# Side-chain replacements in a minibinder against a phage tail protein

The target is a phage tail protein.

Target sequence: MSNTYKTISGDMWDSIAFKALGGERYTDRLIKANLQYRETVIFPAGVVLELPAIEPEISAALPPWKEAGNE

Starting binder: SYYDVDFVTVVIRKVKGEDPIVYIKIFDENNNLILATRFLTDRSDDEVKDLLIRVVRPPFGVDAENIEFVIIHEQ

Predicted complex (target, then binder):
Amino acid sequence: MSNTYKTISGDMWDSIAFKALGGERYTDRLIKANLQYRETVIFPAGVVLELPAIEPEISAALPPWKEAGNE
Amino acid sequence: SYYDVDFVTVVIRKVKGEDPIVYIKIFDENNNLILATRFLTDRSDDEVKDLLIRVVRPPFGVDAENIEFVIIHEQ
């Protein structure tokens, strides 16, 4: 089952990574999954991009130092 | 023009490293940040400028002589 994103006019790599993958920190992975578009700066509408698998962040649990503290 | 600006400054940051990723920021004539993104390219500085002129002109409605480039090579 493929996971894809269809662009809208004015999309950029960083904004797509933010809204489709949950963060601009994933932008490099998004580009690498779609190297045919690597030099696109501002997308037109209708481009279909493959969304890379992003492992859930472990930091959703409390940080280790938080467990030692008060409360 | 889409952004209704007369002049833009495009700041290009090339980061030395494993991937040839280029970061760009575009500012209007009042030094307000309009957009920031990145793309992957191993083109020369002149080729990147040429690409950006052709790609960003339509949304900003500026002629090439009204686009200033600042290129920064990092680490």
């Amino acid at each position: 089952m493929s996971n894809t994103y269809k662009t809208i006019s004015g999309d950029m790599w960083d904004s797509i990574a933010f809204k489709a993958l949950g963060g601009e920190r994933y932008t490099d992975r998004l580009i690498k999954a779609n190297l045919q578009y690597r030099e696109t700066v501002i997308f037109p509408a209708g481009v279909v991009l493959e969304l890379p698998a992003i492992e859930p962040e472990i930091s959703a649990a409390l940080p280790p130092w938080k467990e030692a503290g008060n409360e | 023009s889409y952004y209704d600006v007369d002049f833009v400054t495009v700041v290009i940051r090339k980061v030395k490293g494993e991937d040839p990723i280029v970061y760009i920021k575009i500012f209007d004539e009042n030094n307000n940040l309009i957009l920031a993104t990145r793309f992957l390219t191993d083109r020369s500085d002149d080729e990147v400028k040429d690409l950006l002129i052709r790609v960003v002109r339509p949304p900003f409605g500026v002629d090439a002589e009204n686009i200033e480039f600042v290129i920064i090579h990092e680490q």

All structures and binding effects described here come from computation, not from experiment.

## The third strand and the helix

The first variant puts isoleucine in place of binder Tyr23 and glutamine in place of Leu35, and is predicted to impair binding greatly. Position 23 makes no lasting target contact either way, and Gln35 rests against target Met12 as leucine does. Binder Thr37 trades a hydrogen bond to target Asp14 for one to the backbone of target Trp13. That exchange may be costly, or Tyr23 may support the binder's fold.

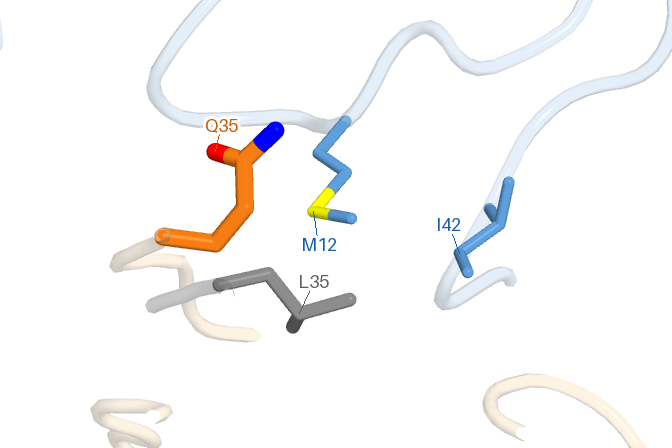
Glutamine in place of Leu35 near target Met12 and Ile42, with the old side chain gray, the new one orange and target residues blue. Only one of the repeated predictions is pictured each time, with dashes for its possible hydrogen bonds; only those that persist from model to model count as bonds in the text.

With tryptophan in place of Phe39 and tyrosine in place of Val55, predicted binding is severely impaired. In the parent sequence, the best design so far, both positions touch target Val41, and Phe39 also meets target Glu39. The variant has no reliable bound structure, perhaps because two larger rings crowd this patch.

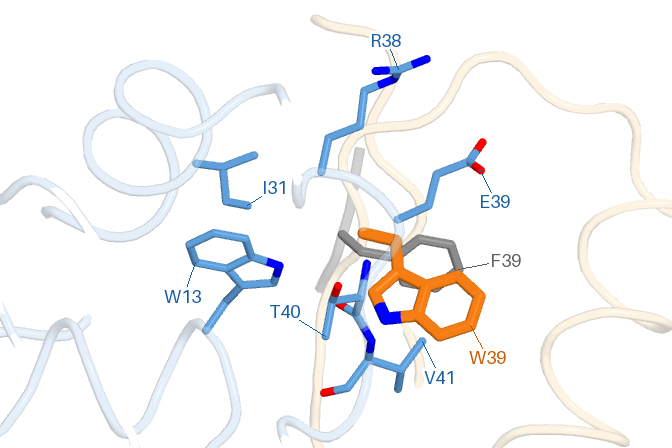
Tryptophan in place of Phe39, overlaid on the parent's pose near target Glu39 and Val41.

Valine in place of Leu52 and phenylalanine in place of Val55 leave predicted binding about the same. On the helix, the shortened residue 52 loses target Val41, while Phe55 spreads across target Thr40, Val41 and Ile42. Gain may offset loss, and neither replacement is kept.

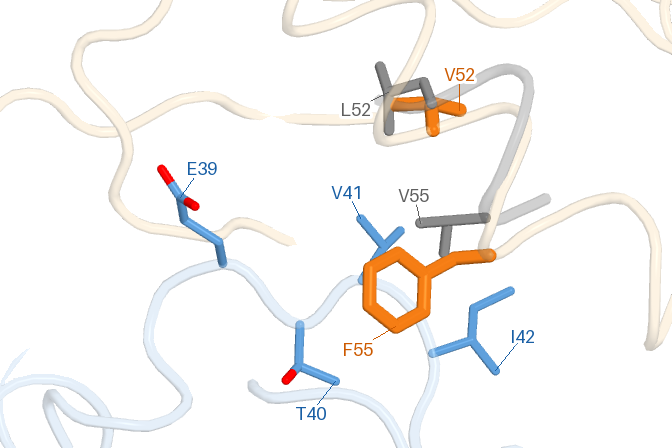
Valine in place of Leu52 and phenylalanine in place of Val55, beside target Thr40, Val41 and Ile42.

Lysine in place of Phe39, with asparagine in place of Leu51, is predicted to impair binding sharply. Both original side chains lie against target Glu39, and the variant cannot be placed with confidence. Although lysine could pair with glutamate, nonpolar packing seems more valuable here.

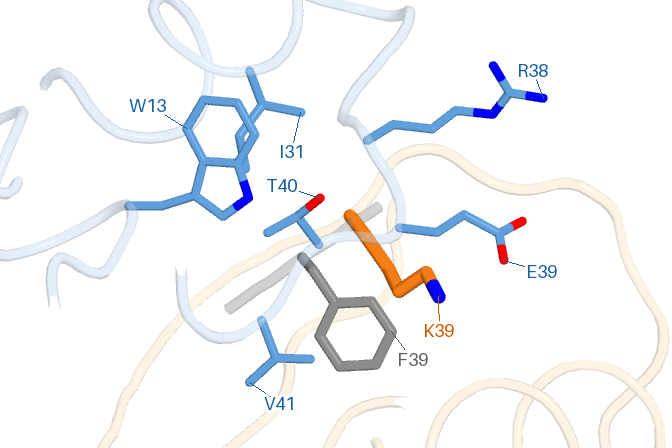
Lysine in place of Phe39, near target Glu39, Thr40 and Val41.

A variant with leucine in place of binder Arg38 and arginine in place of Leu51 is predicted to impair binding greatly. The parent's Arg38 forms salt bridges with target Asp14 and Asp28 and lies along target Thr27 and Ile31. Leucine cannot pair with these acids, which may explain why no dependable complex emerges, though replacing Leu51 beside target Glu39 could contribute.

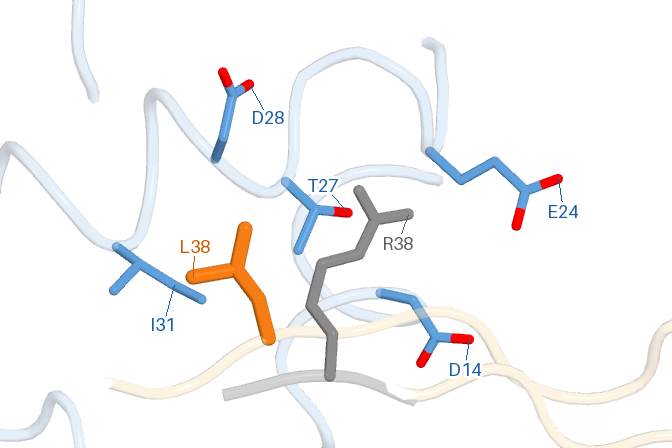
Leucine in place of binder Arg38, among target Asp14, Thr27, Asp28 and Ile31.

Methionine in place of binder Leu35 and leucine in place of Thr37 severely impair predicted binding. Both parent residues touch target Met12, and Thr37 hydrogen-bonds to the backbone and side chain of target Asp14. The variant's placement is uncertain, plausibly because leucine lacks threonine's hydroxyl group.

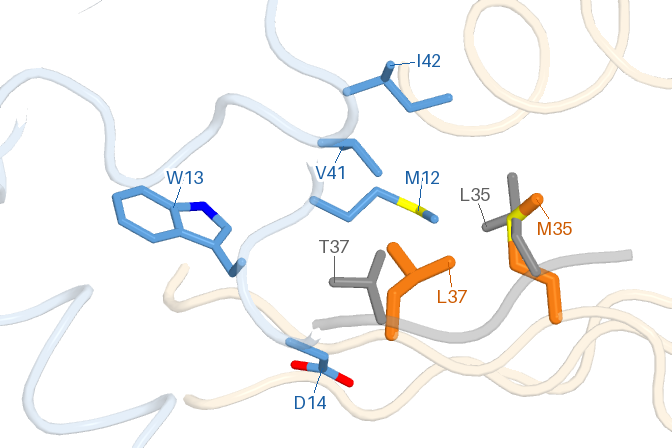
Methionine in place of Leu35 and leucine in place of Thr37, near target Met12, Trp13 and Asp14.

## The third strand and the following loop

Alanine in place of binder Leu35, together with lysine in place of Arg43, is predicted to improve binding. Ala35 still reaches target Met12, and Lys43 keeps the loop's salt bridge to target Glu39. Binder Thr37 gains a hydrogen bond to the backbone of target Trp13, while binder Asp19 loses its salt bridge to target Lys32. These shifts do not clearly explain the gain. Both replacements enter the parent sequence.

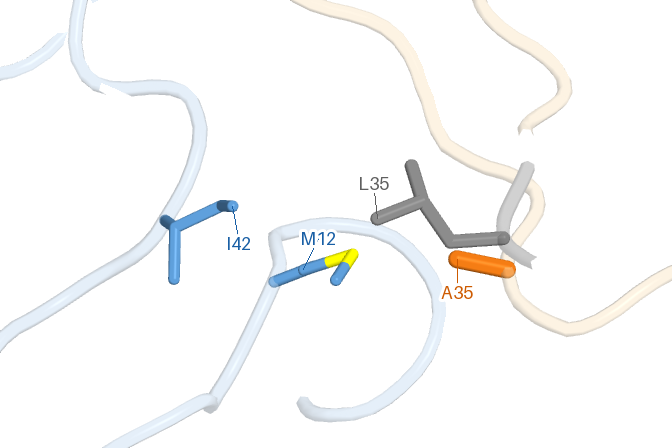
Alanine in place of Leu35, near target Met12 and Ile42.

With isoleucine in place of Phe39 and methionine in place of Leu40, predicted binding is essentially unchanged. Ile39 retains contact with target Glu39 and Val41, suggesting that an aromatic ring is dispensable. Met40 keeps the backbone hydrogen bond to target Arg38, but its side chain meets target Ile31 and Lys32 instead of Ile31 and Arg38. The parent sequence stands.

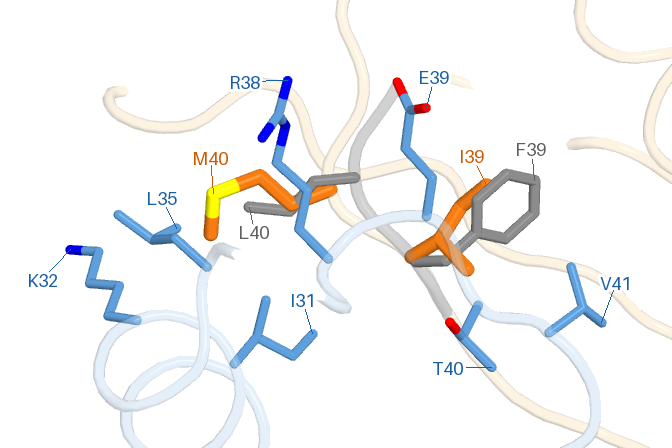
Isoleucine in place of Phe39 and methionine in place of Leu40, near target Ile31, Lys32, Glu39 and Val41.

Glutamate in place of Lys43 and phenylalanine in place of Leu52 are predicted to impair binding greatly. No reliable bound arrangement is found. Glutamate probably turns attraction to target Glu39 into repulsion, and phenylalanine may fit poorly where leucine meets target Val41.

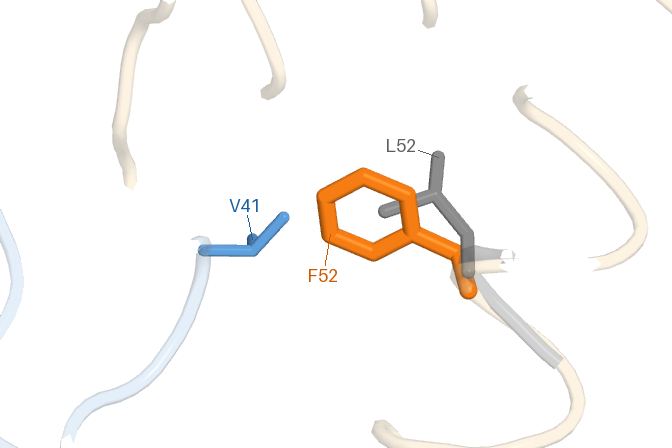
Phenylalanine in place of Leu52, overlaid on the parent's pose beside target Val41.

## The sheet and its neighbors

Histidine in place of Thr37, with asparagine in place of Phe39, strongly impairs predicted binding. The variant has no well-defined position on the target. It probably sacrifices both threonine's hydrogen bonds to target Trp13 and Asp14 and phenylalanine's nonpolar contact with target Val41.

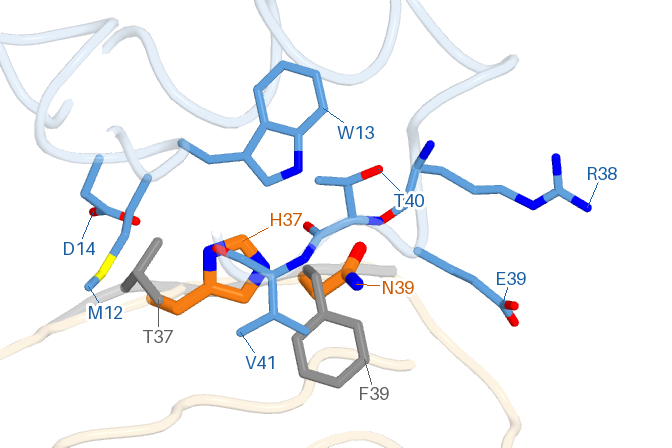
Histidine in place of Thr37 and asparagine in place of Phe39, overlaid on the parent's pose near target Asp14 and Val41.

Arginine in place of Ile21 and tyrosine in place of Leu40 are predicted to impair binding. On the second strand, Arg21 forms a salt bridge with target Asp28, which isoleucine only grazes. Tyr40 keeps leucine's contacts, reaches target Lys32 and hydrogen-bonds to the same Asp28. The added contacts do not explain the result, although the new groups might compete with binder Arg38 for that acid.

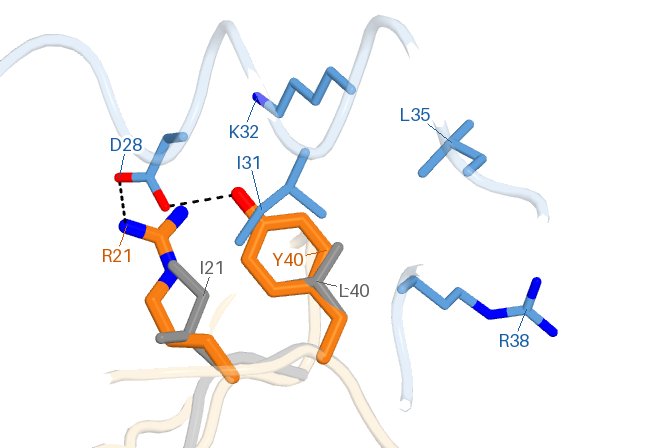
Arginine in place of Ile21 and tyrosine in place of Leu40, near target Asp28, Ile31 and Lys32.

For leucine in place of Ala36 and alanine in place of Val56, the prediction is greatly impaired binding. Leu36 presses against target Asp14, which alanine scarcely reaches, and binder Thr37 loses its packing and both hydrogen bonds with that residue. The added bulk may displace the threonine. Position 56 has no persistent target contact, but shortening it could loosen the binder's core.

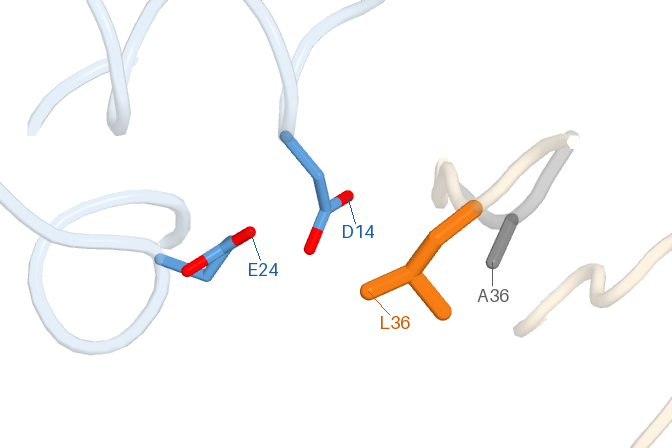
Leucine in place of Ala36, near target Asp14 and Glu24.

Glycine in place of Thr37 and leucine in place of binder Arg38 are predicted to impair binding severely. Both side chains that make polar contacts with target Asp14 disappear, a likely reason the variant finds no convincing fit.

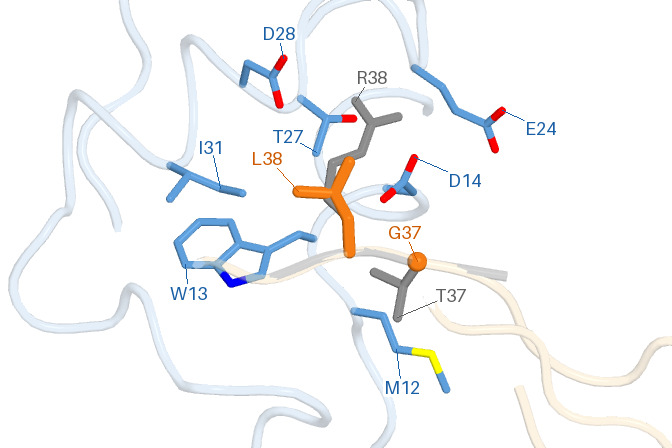
Glycine in place of Thr37 and leucine in place of Arg38, overlaid on the parent's pose near target Asp14 and Asp28.

Methionine in place of Leu40, with asparagine in place of Pro59, is predicted to improve binding. Met40 preserves leucine's contacts with target Ile31 and Arg38 and adds target Leu35. On the helix, Asn59 settles against target Ile42, which proline only brushes. Flexible methionine may fill its nonpolar patch better, and removing proline may relax the helix. Neither can be credited alone, especially as the earlier Met40 variant shows no predicted gain. Both join the parent sequence.

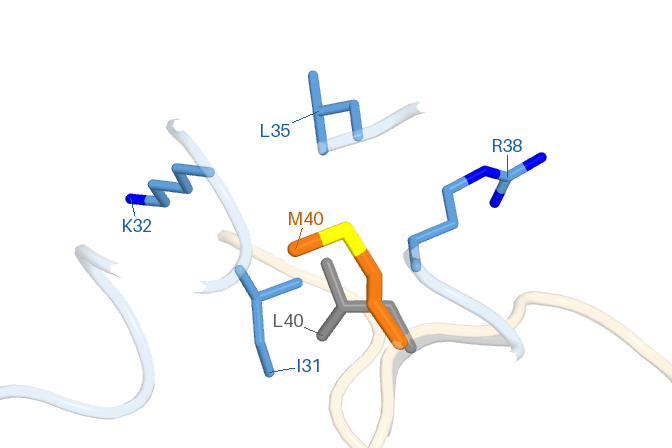
Methionine in place of Leu40, among target Ile31, Lys32, Leu35 and Arg38.

With alanine in place of Phe39 and isoleucine in place of Met40, predicted binding is impaired. Ala39 no longer reaches target Val41, and Ile40 loses target Leu35. Binder Ile24 and Thr37 now contact that valine, and Thr37 gives up its hydrogen bonds to target Asp14. The interface may be rearranging around the space left by the ring.

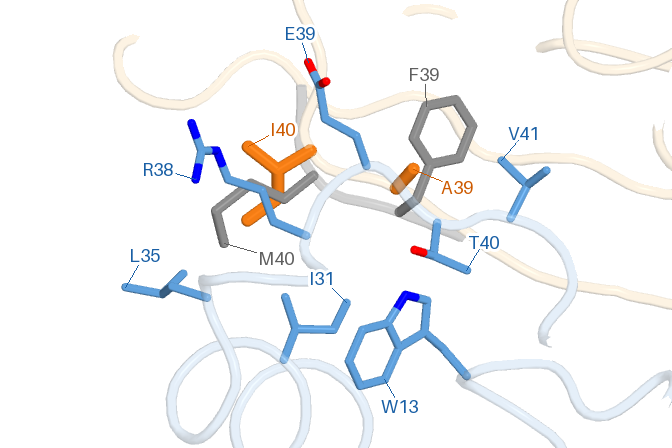
Alanine in place of Phe39 and isoleucine in place of Met40, near target Ile31, Leu35, Glu39 and Val41.

Arginine in place of Ile21 and glutamine in place of Thr37 are predicted to impair binding greatly. The bound structure is uncertain. Ile21 only skims target Asp28 and Ile31, and the earlier Arg21 variant still docks, so suspicion falls on glutamine, which may be too long to reproduce threonine's bonds to target Asp14.

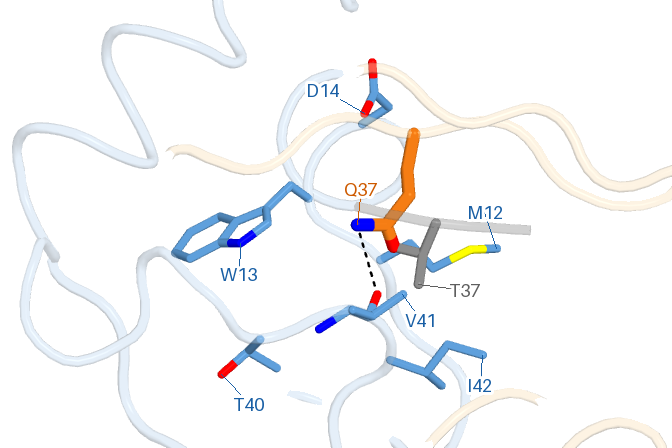
Glutamine in place of Thr37, near target Met12, Trp13 and Asp14.

## The whole interface

The best design carries Ala35, Met40, Lys43 and Asn59, which together are predicted to improve binding greatly over the start.

Final sequence: SYYDVDFVTVVIRKVKGEDPIVYIKIFDENNNLIAATRFMTDKSDDEVKDLLIRVVRPNFGVDAENIEFVIIHEQ

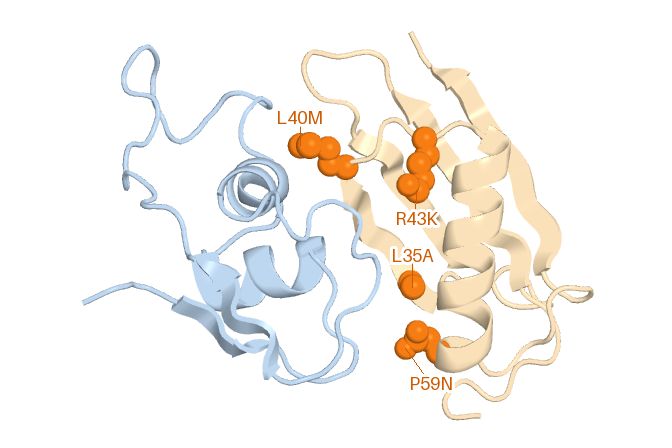
The final complex, with the target pale blue, the binder pale orange and side chains that differ from the start shown as orange spheres.

The predictions favor an interface centered on the binder's third strand, although paired replacements make each position's preference an inference. Thr37 offers a compact hydroxyl-bearing side chain to target Asp14, and binder Arg38 bridges target Asp14 and Asp28. Position 39 suits a substantial nonpolar residue, phenylalanine or isoleucine, against target Val41. Position 40 suits methionine or leucine against target Ile31, with its backbone bonded to target Arg38.

Around this center, the favored binder has a small alanine at 35, a positive charge at 43 facing target Glu39, nonpolar helix residues at 52 and 55 over target Val41, and asparagine at 59 beside target Ile42. The predictions disfavor replacing binder Thr37 or Arg38, adding bulk at 36, reversing the charge at 43, and making 39 polar, tiny or oversized.